User: The target is a plasmid stabilization protein from Chitinophagaceae: MGFQVLIKQEAHEDALAAYNYYEEKQAGLGERFLESLLNRYRQLSENPMANGFIAEDPLGVLRDVRLKRYPYVVVYEIIDQEVIVYAVHNTYRNPQNKLRKV
The starting minibinder is: MRRRGDDSGALALLNLPEASSPLGIAIFREMQRIAPDPEDEREFFRAVADGDNERAQFVMLRRLVKMDPEEFQEFSRAAREIERAQ

Folding the sequences together gives this model.
Amino acid sequence: MGFQVLIKQEAHEDALAAYNYYEEKQAGLGERFLESLLNRYRQLSENPMANGFIAEDPLGVLRDVRLKRYPYVVVYEIIDQEVIVYAVHNTYRNPQNKLRKV
Amino acid sequence: MRRRGDDSGALALLNLPEASSPLGIAIFREMQRIAPDPEDEREFFRAVADGDNERAQFVMLRRLVKMDPEEFQEFSRAAREIERAQ
């Protein structure tokens, strides 16, 4: 029994922007970014509880997990058997922005 | 008090880990109806034929990420309907 991973619109827009950014830097680099993102989404579908809570979340429900080799975190919440992905946040940007979408 | 958005408006469902399942294939066909890409279609079904679920999932993710906002919203609604029918 796994968790269903649900992607909110803003998380989709984050991923698209990151993909385009890396493709602009080098053809094929966006594809490698997507591989890293997919690996995290797969991990979330299997064991989303393995990652810690975001300390700055006033509701105490949001978690994050960092992508391998990329300065991005996936921000999500576990609700029943679903993982709701709110953001794919660039960690070089203002940290307050990763909570803005929740 | 604060809802984290409308569940119907912005969600896209990835059928992980089984992108090559009958449900995964149905969802992928809906992606292609909304935002056709013949090369991604060939790659996806080749992955399915090879039993390569990870590659099939990757093609689905690549398709999803490259959708514009209107395509993503339409796909999210359609994918939820397909899942509910299962």
């Amino acid at each position: 029994m796994g968790f269903q991973v649900l992607i909110k619109q803003e998380a989709h827009e984050d991923a698209l922007a990151a993909y385009n950014y890396y493709e602009e830097k080098q053809a094929g680099l966006g594809e490698r970014f997507l591989e890293s993102l997919l690996n995290r989404y797969r991990q979330l579908s299997e064991n989303p509880m393995a990652n810690g809570f975001i300390a700055e979340d006033p509701l105490g429900v949001l978690r994050d997990v960092r992508l391998k080799r990329y300065p991005y975190v996936v921000v999500y919440e576990i609700i029943d058997q679903e993982v709701i992905v709110y953001a794919v946040h660039n960690t070089y940007r203002n940290p307050q922005n990763k909570l803005r979408k929740v | 008090m604060r809802r984290r958005g409308d569940d119907s408006g912005a969600l896209a469902l990835l059928n992980l880990p089984e992108a090559s399942s009958p449900l995964g294939i149905a969802i992928f066909r809906e992606m292609q109806r909304i935002a056709p890409d013949p090369e991604d279609e060939r790659e996806f079904f080749r992955a399915v034929a090879d039993g390569d679920n990870e590659r099939a999932q990757f093609v689905m993710l690549r398709r999803l990420v490259k959708m514009d906002p209107e395509e993503f919203q339409e796909f999210s609604r359609a994918a939820r309907e397909i899942e509910r029918a299962q």
Where do they meet?

Model: Binder helices lie against a helical face of the target that includes Leu34, Leu38 and Tyr41, while the binder's N-terminal loop follows the target strand around Ile7. All structures and outcomes here are computed predictions, untested by experiment.

User: What does V65W do to the binder? Val65 touches target Ala15, Tyr19 and Leu34.

Model: Predicted affinity is far lower, and the complex can no longer be modelled reliably. Tryptophan is probably too bulky here.

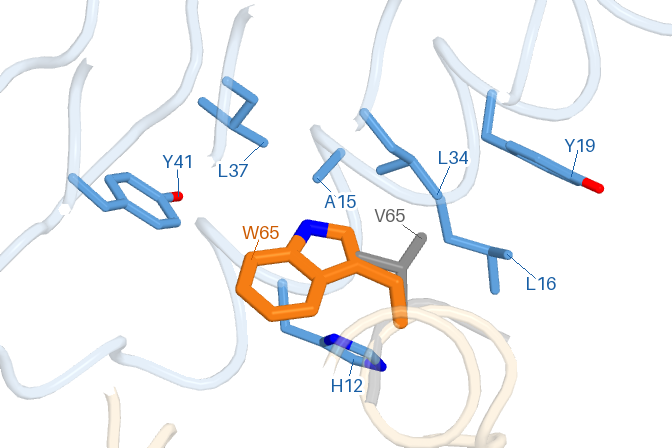
V65W near target Ala15, Tyr19 and Leu34, with the old side chain gray, the new one orange and target residues blue. Here and below, any dashes link polar atoms that lie close in one sampled model; the description keeps to bonds found in a majority of the models.

User: And L61F? Leu61 rests against target Leu38 and Tyr41.

Model: It outperforms in silico and becomes the current lead. Phe61 keeps those contacts and also reaches target Leu34 and Leu37, so the ring likely fills this hydrophobic patch better.

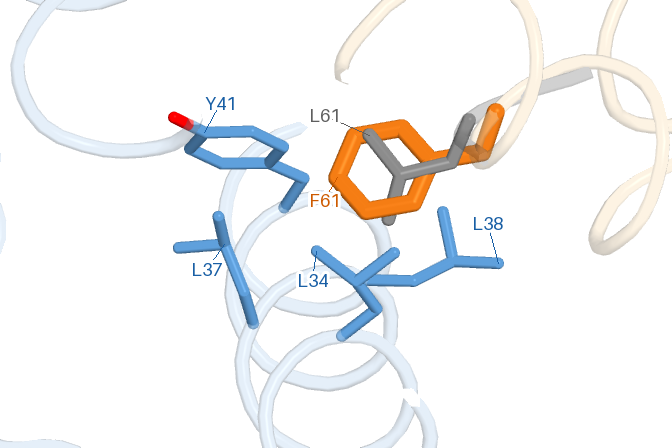
L61F with target Leu34, Leu37, Leu38 and Tyr41.

User: What about G5A/Q73S? Gly5 grazes target Lys8, and Gln73 grazes target Gln9.

Model: Predicted affinity hardly moves, so neither is kept. Both contacts remain marginal.

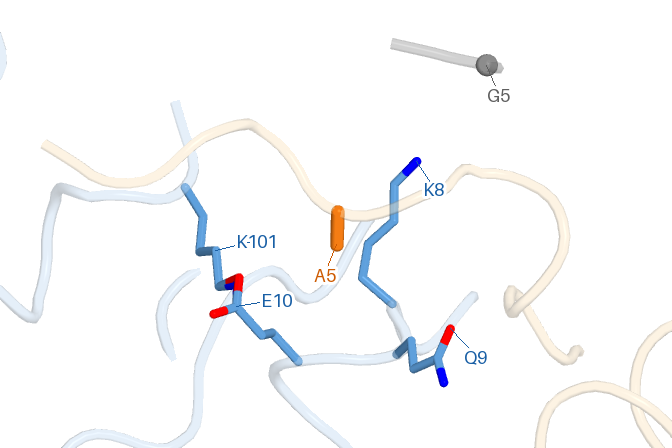
G5A near target Lys8 and Gln9, with the old binder overlaid on the new pose.

User: E54D shortens a side chain that brushes target Arg42. Does that matter?

Model: The candidate performs about the same in silico and is set aside. Asp54 forms a salt bridge with Arg42, but water may compete away the benefit.

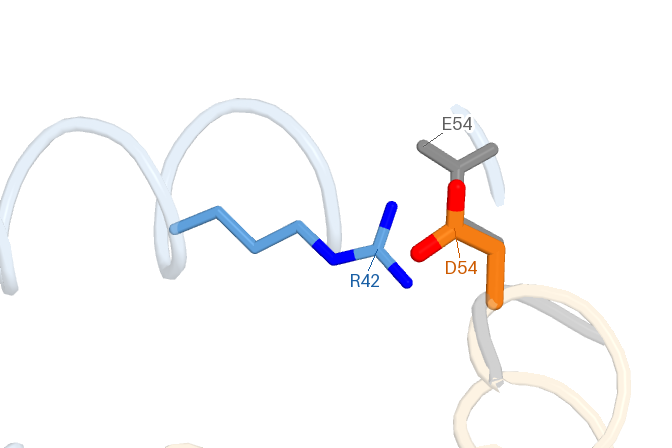
E54D with target Arg42.

User: And M1Q, where Met1 scarcely meets target Val102?

Model: No effect on affinity is expected, and the lead stands. Gln1 is just as peripheral.

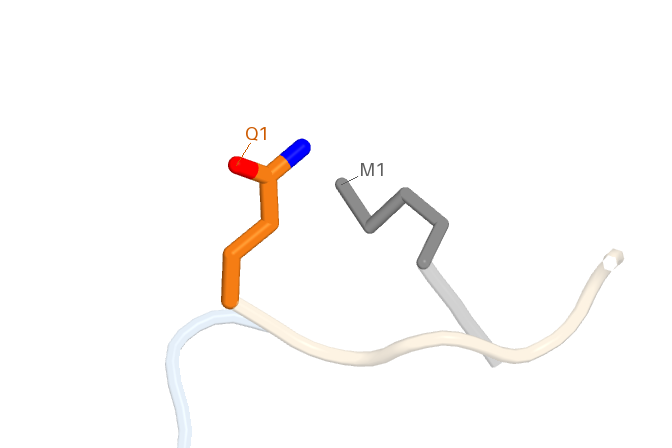
M1Q, with the old binder overlaid on the new pose and no target residue close enough to draw.

User: How does R4L fare? Arg4 has a salt bridge with target Glu77 and touches target Ile79.

Model: The modelled interaction is about as strong, so Arg4 stays. Leu4 instead meets target Lys8, Ile84 and Tyr86, perhaps an even trade.

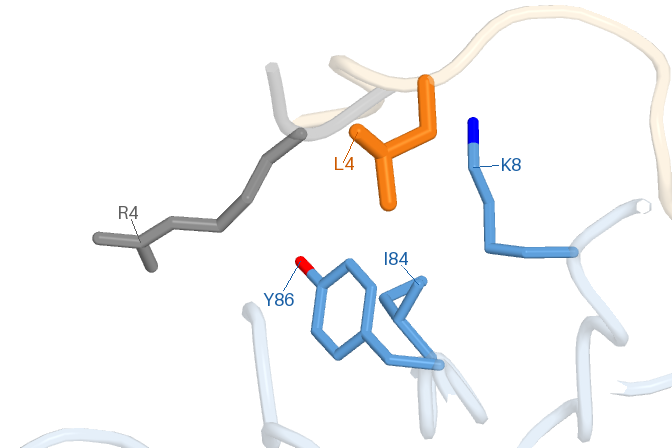
R4L with target Lys8, Ile84 and Tyr86, the old binder overlaid on the new pose.

User: What about F61E/L64Q? Phe61 covers the hydrophobic patch, and Leu64 skims target His12.

Model: The pair is expected to reduce affinity sharply and is dropped. Glu61 forms a salt bridge with target Arg42 but retains only Leu38 from the patch, while Gln64 still skims His12. Replacing the ring with a charge is the likely cost, though the changes are not separated.

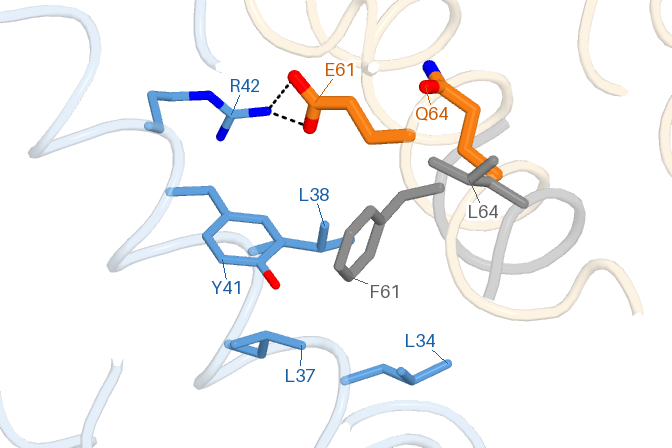
F61E/L64Q with target Leu34, Leu37, Leu38, Tyr41 and Arg42.

User: And L11V/D68T? Leu11 makes a backbone hydrogen bond with target Ile7, and Asp68 grazes target His12.

Model: Predicted affinity is higher, and both join Phe61 in the current lead. Val11 lies against target Leu6 and Lys8, while binder Ala10 and Ala12 bond through their backbones to target Gln9 and Ile7. Thr68 only grazes His12. Valine may favor a strand-like loop, but either change could be responsible.

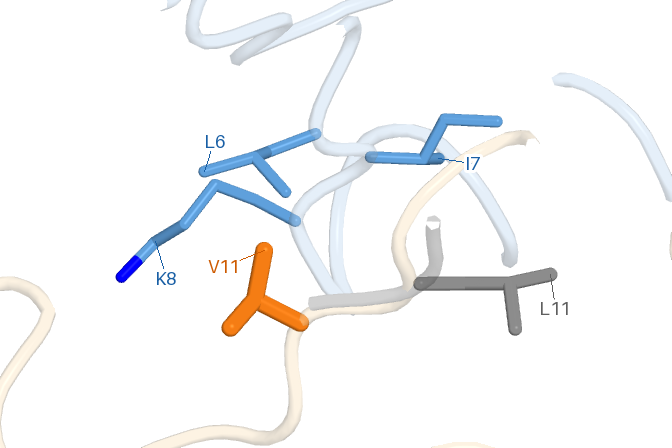
L11V with target Leu6, Ile7 and Lys8, the old binder overlaid on the new pose.

User: What does A12N do, given Ala12's backbone bond to target Ile7?

Model: It leaves predicted affinity about level and is not kept. Asn12 touches target Gln4 and Leu6. The loop apparently slides: binder Val11 and Leu13 pair with target Ile7 and Val5, while binder Ala10 releases Gln9.

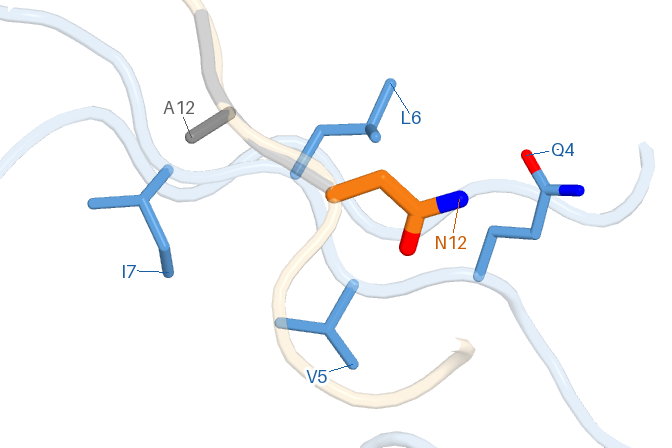
A12N with target Gln4, Val5, Leu6 and Ile7.

User: And A10E? Ala10 hydrogen-bonds through its backbone to target Gln9.

Model: The candidate roughly ties in silico, leaving the lead in place. Glu10 still pairs with Gln9, a backbone contact that probably asks little of the side chain.

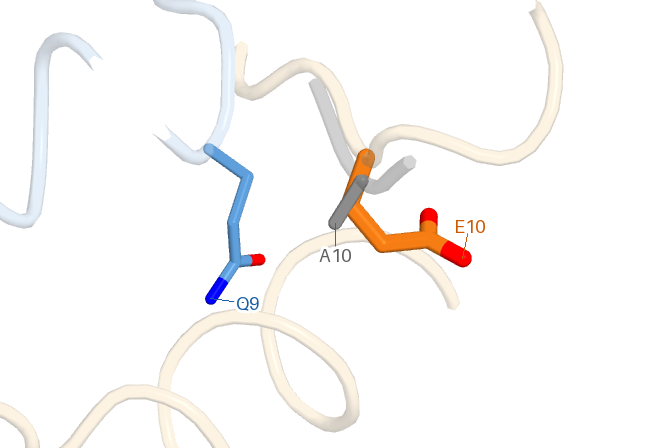
A10E with target Gln9.

User: What happens with F72D? Phe72 sits against target Ile7, Gln9 and His12.

Model: The modelled interaction gets weaker, so Phe72 stays. Asp72 hardly reaches Gln9 and His12, and the binder settles differently. A short, charged side chain probably cannot replace the ring's broad nonpolar surface.

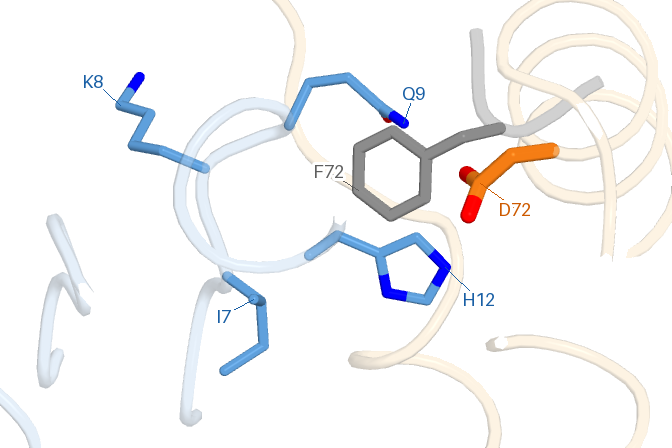
F72D with target Ile7, Lys8, Gln9 and His12.

User: How about F61Y/V65H? Phe61 spans the patch, and Val65 touches target Ala15 and Leu34.

Model: This candidate underperforms badly in silico and is discarded. Both new residues keep the same partners, so the contacts alone do not explain it. Burying polar groups may be costly, but the blame cannot be divided from this pair.

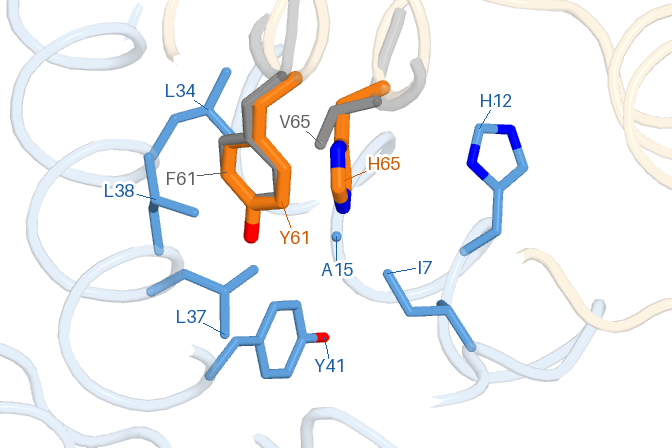
F61Y/V65H with target Ala15, Leu34, Leu37, Leu38 and Tyr41.

User: And N53P? Asn53 makes no lasting contact with the target.

Model: It is expected to enhance affinity and enters the current lead. Pro53 also stays off the target. Binder Val11 and Leu13 now pair with target Ile7 and Val5, but A12N produces that pairing without a gain. Proline might instead steady the start of its helix; the contacts leave this unsettled.

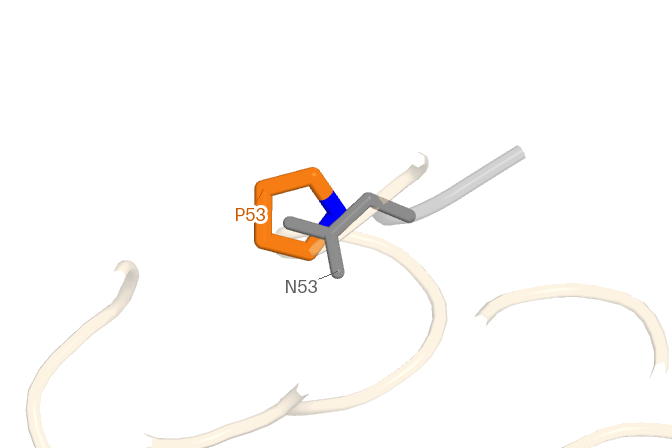
N53P, with no target residue close enough to draw.

User: What about V11M, now that Val11 pairs with target Ile7?

Model: Predicted affinity is lower, so Val11 remains. Met11 loses that backbone bond and only brushes target Val5 and Leu6, and the binder repositions. A long, unbranched side chain may hold the extended shape less well.

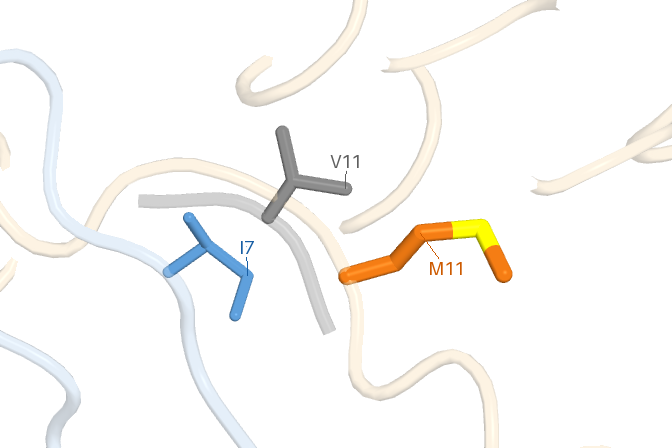
V11M with target Ile7.

User: Does R55L matter? Arg55 has no persistent target partner.

Model: Modelled affinity is essentially unchanged, and it is not adopted. Leu55 likewise stays out of the interface.

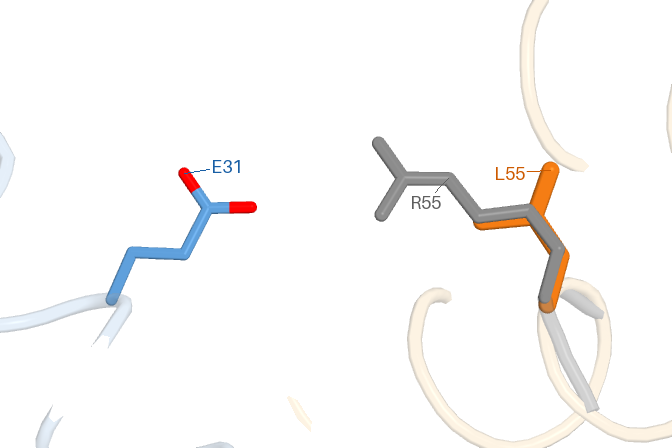
R55L near target Glu31.

User: And V11L/F61L? Val11 pairs with target Ile7, and Phe61 covers the patch.

Model: The modelled interaction gets much weaker, and the lead holds. With both starting leucines restored, Leu11 only skims the target strand and Leu61 keeps just target Leu38. The loss fits the earlier results at both positions, though their shares are unknown.

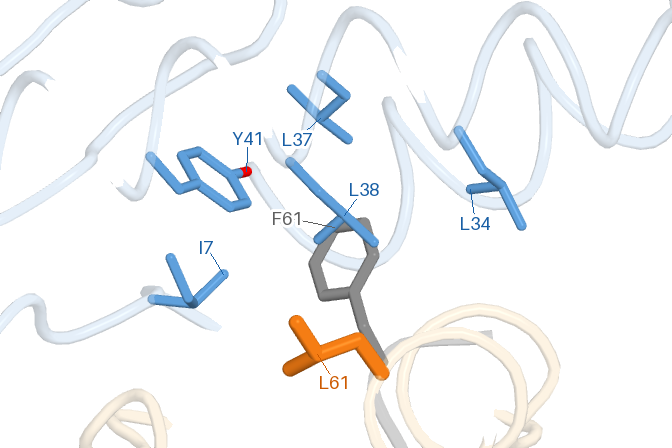
F61L with target Leu34, Leu37, Leu38 and Tyr41.

User: What does F61Y do alone, with Phe61 against target Leu34, Leu37, Leu38 and Tyr41?

Model: It underperforms in silico, so Phe61 is retained. Tyr61 touches the same residues, suggesting that its hydroxyl is poorly accommodated. The loss is smaller than for F61Y/V65H, hinting that His65 adds its own cost, although the lead differs between those comparisons.

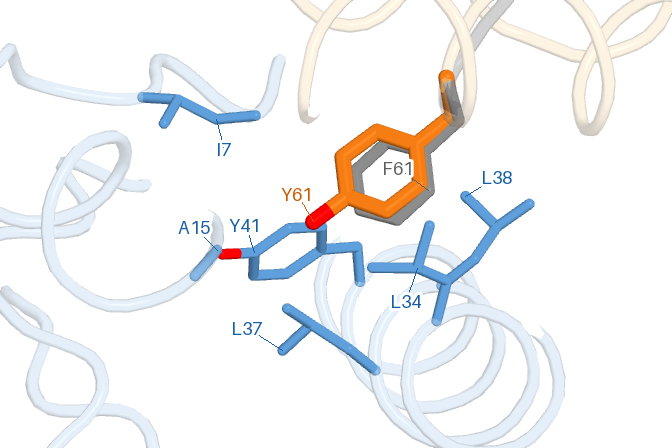
F61Y with target Leu34, Leu37, Leu38 and Tyr41.

User: And K66I? Lys66 leans on target Tyr19.

Model: Affinity is expected to stay about the same, and Lys66 remains. Ile66 also meets Tyr19, so the contact probably needs nonpolar atoms more than charge.

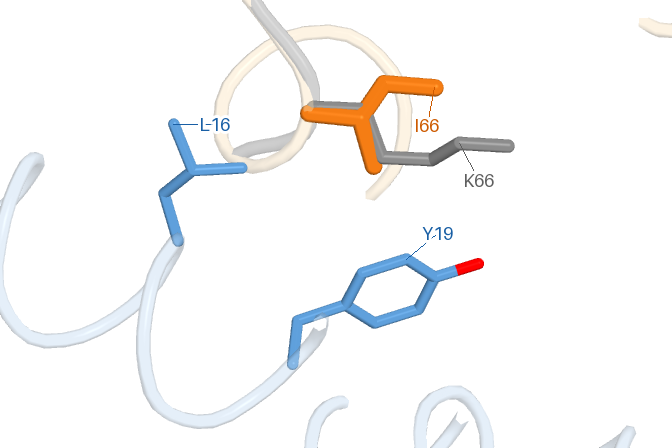
K66I with target Leu16 and Tyr19.

User: What about F72N? Phe72 currently touches target Ile7, Lys8, Gln9 and His12.

Model: The change is expected to reduce affinity and is left out. Asn72 makes only glancing contact with Gln9 and His12. Since neutral asparagine falls short as aspartate does, losing the ring probably matters more than charge.

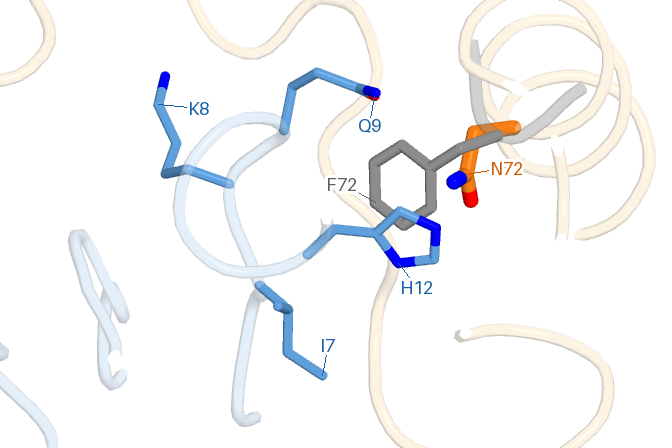
F72N with target Ile7, Lys8, Gln9 and His12.

User: Which design is best overall?

Model: The one carrying L11V/N53P/L61F/D68T, which far outperforms the start in silico and has a confidently predicted interface.
Its sequence is: MRRRGDDSGAVALLNLPEASSPLGIAIFREMQRIAPDPEDEREFFRAVADGDPERAQFVMFRRLVKMTPEEFQEFSRAAREIERAQ

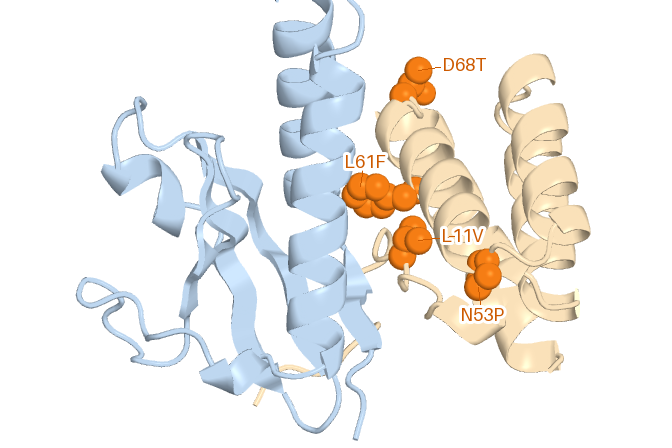
The final complex, with the target pale blue, the binder pale orange and side chains that differ from the start as orange spheres.

User: So what does this target want from a binder?

Model: The predictions favor well-fitted nonpolar side chains. Binder position 61 prefers phenylalanine against target Leu34, Leu37, Leu38 and Tyr41, and position 72 prefers it beside target Ile7 through Gln9 and His12. Position 65 suits a small hydrophobic residue such as valine, facing target Ala15 and Leu34. Valine also suits position 11, where the loop pairs with the target strand. Proline is favored at 53, probably indirectly.

Binder Phe58, Gln57 and Arg62 add contacts with the target helix from Glu31 to Arg42, but no candidate varies them. The substitutions at binder positions 1, 4, 5, 10, 12, 54, 55, 66 and 73 make little predicted difference, even when a salt bridge appears.

The predictions argue against bulk at 65, leucine or polar groups at 61, short polar residues at 72 and longer side chains at 11.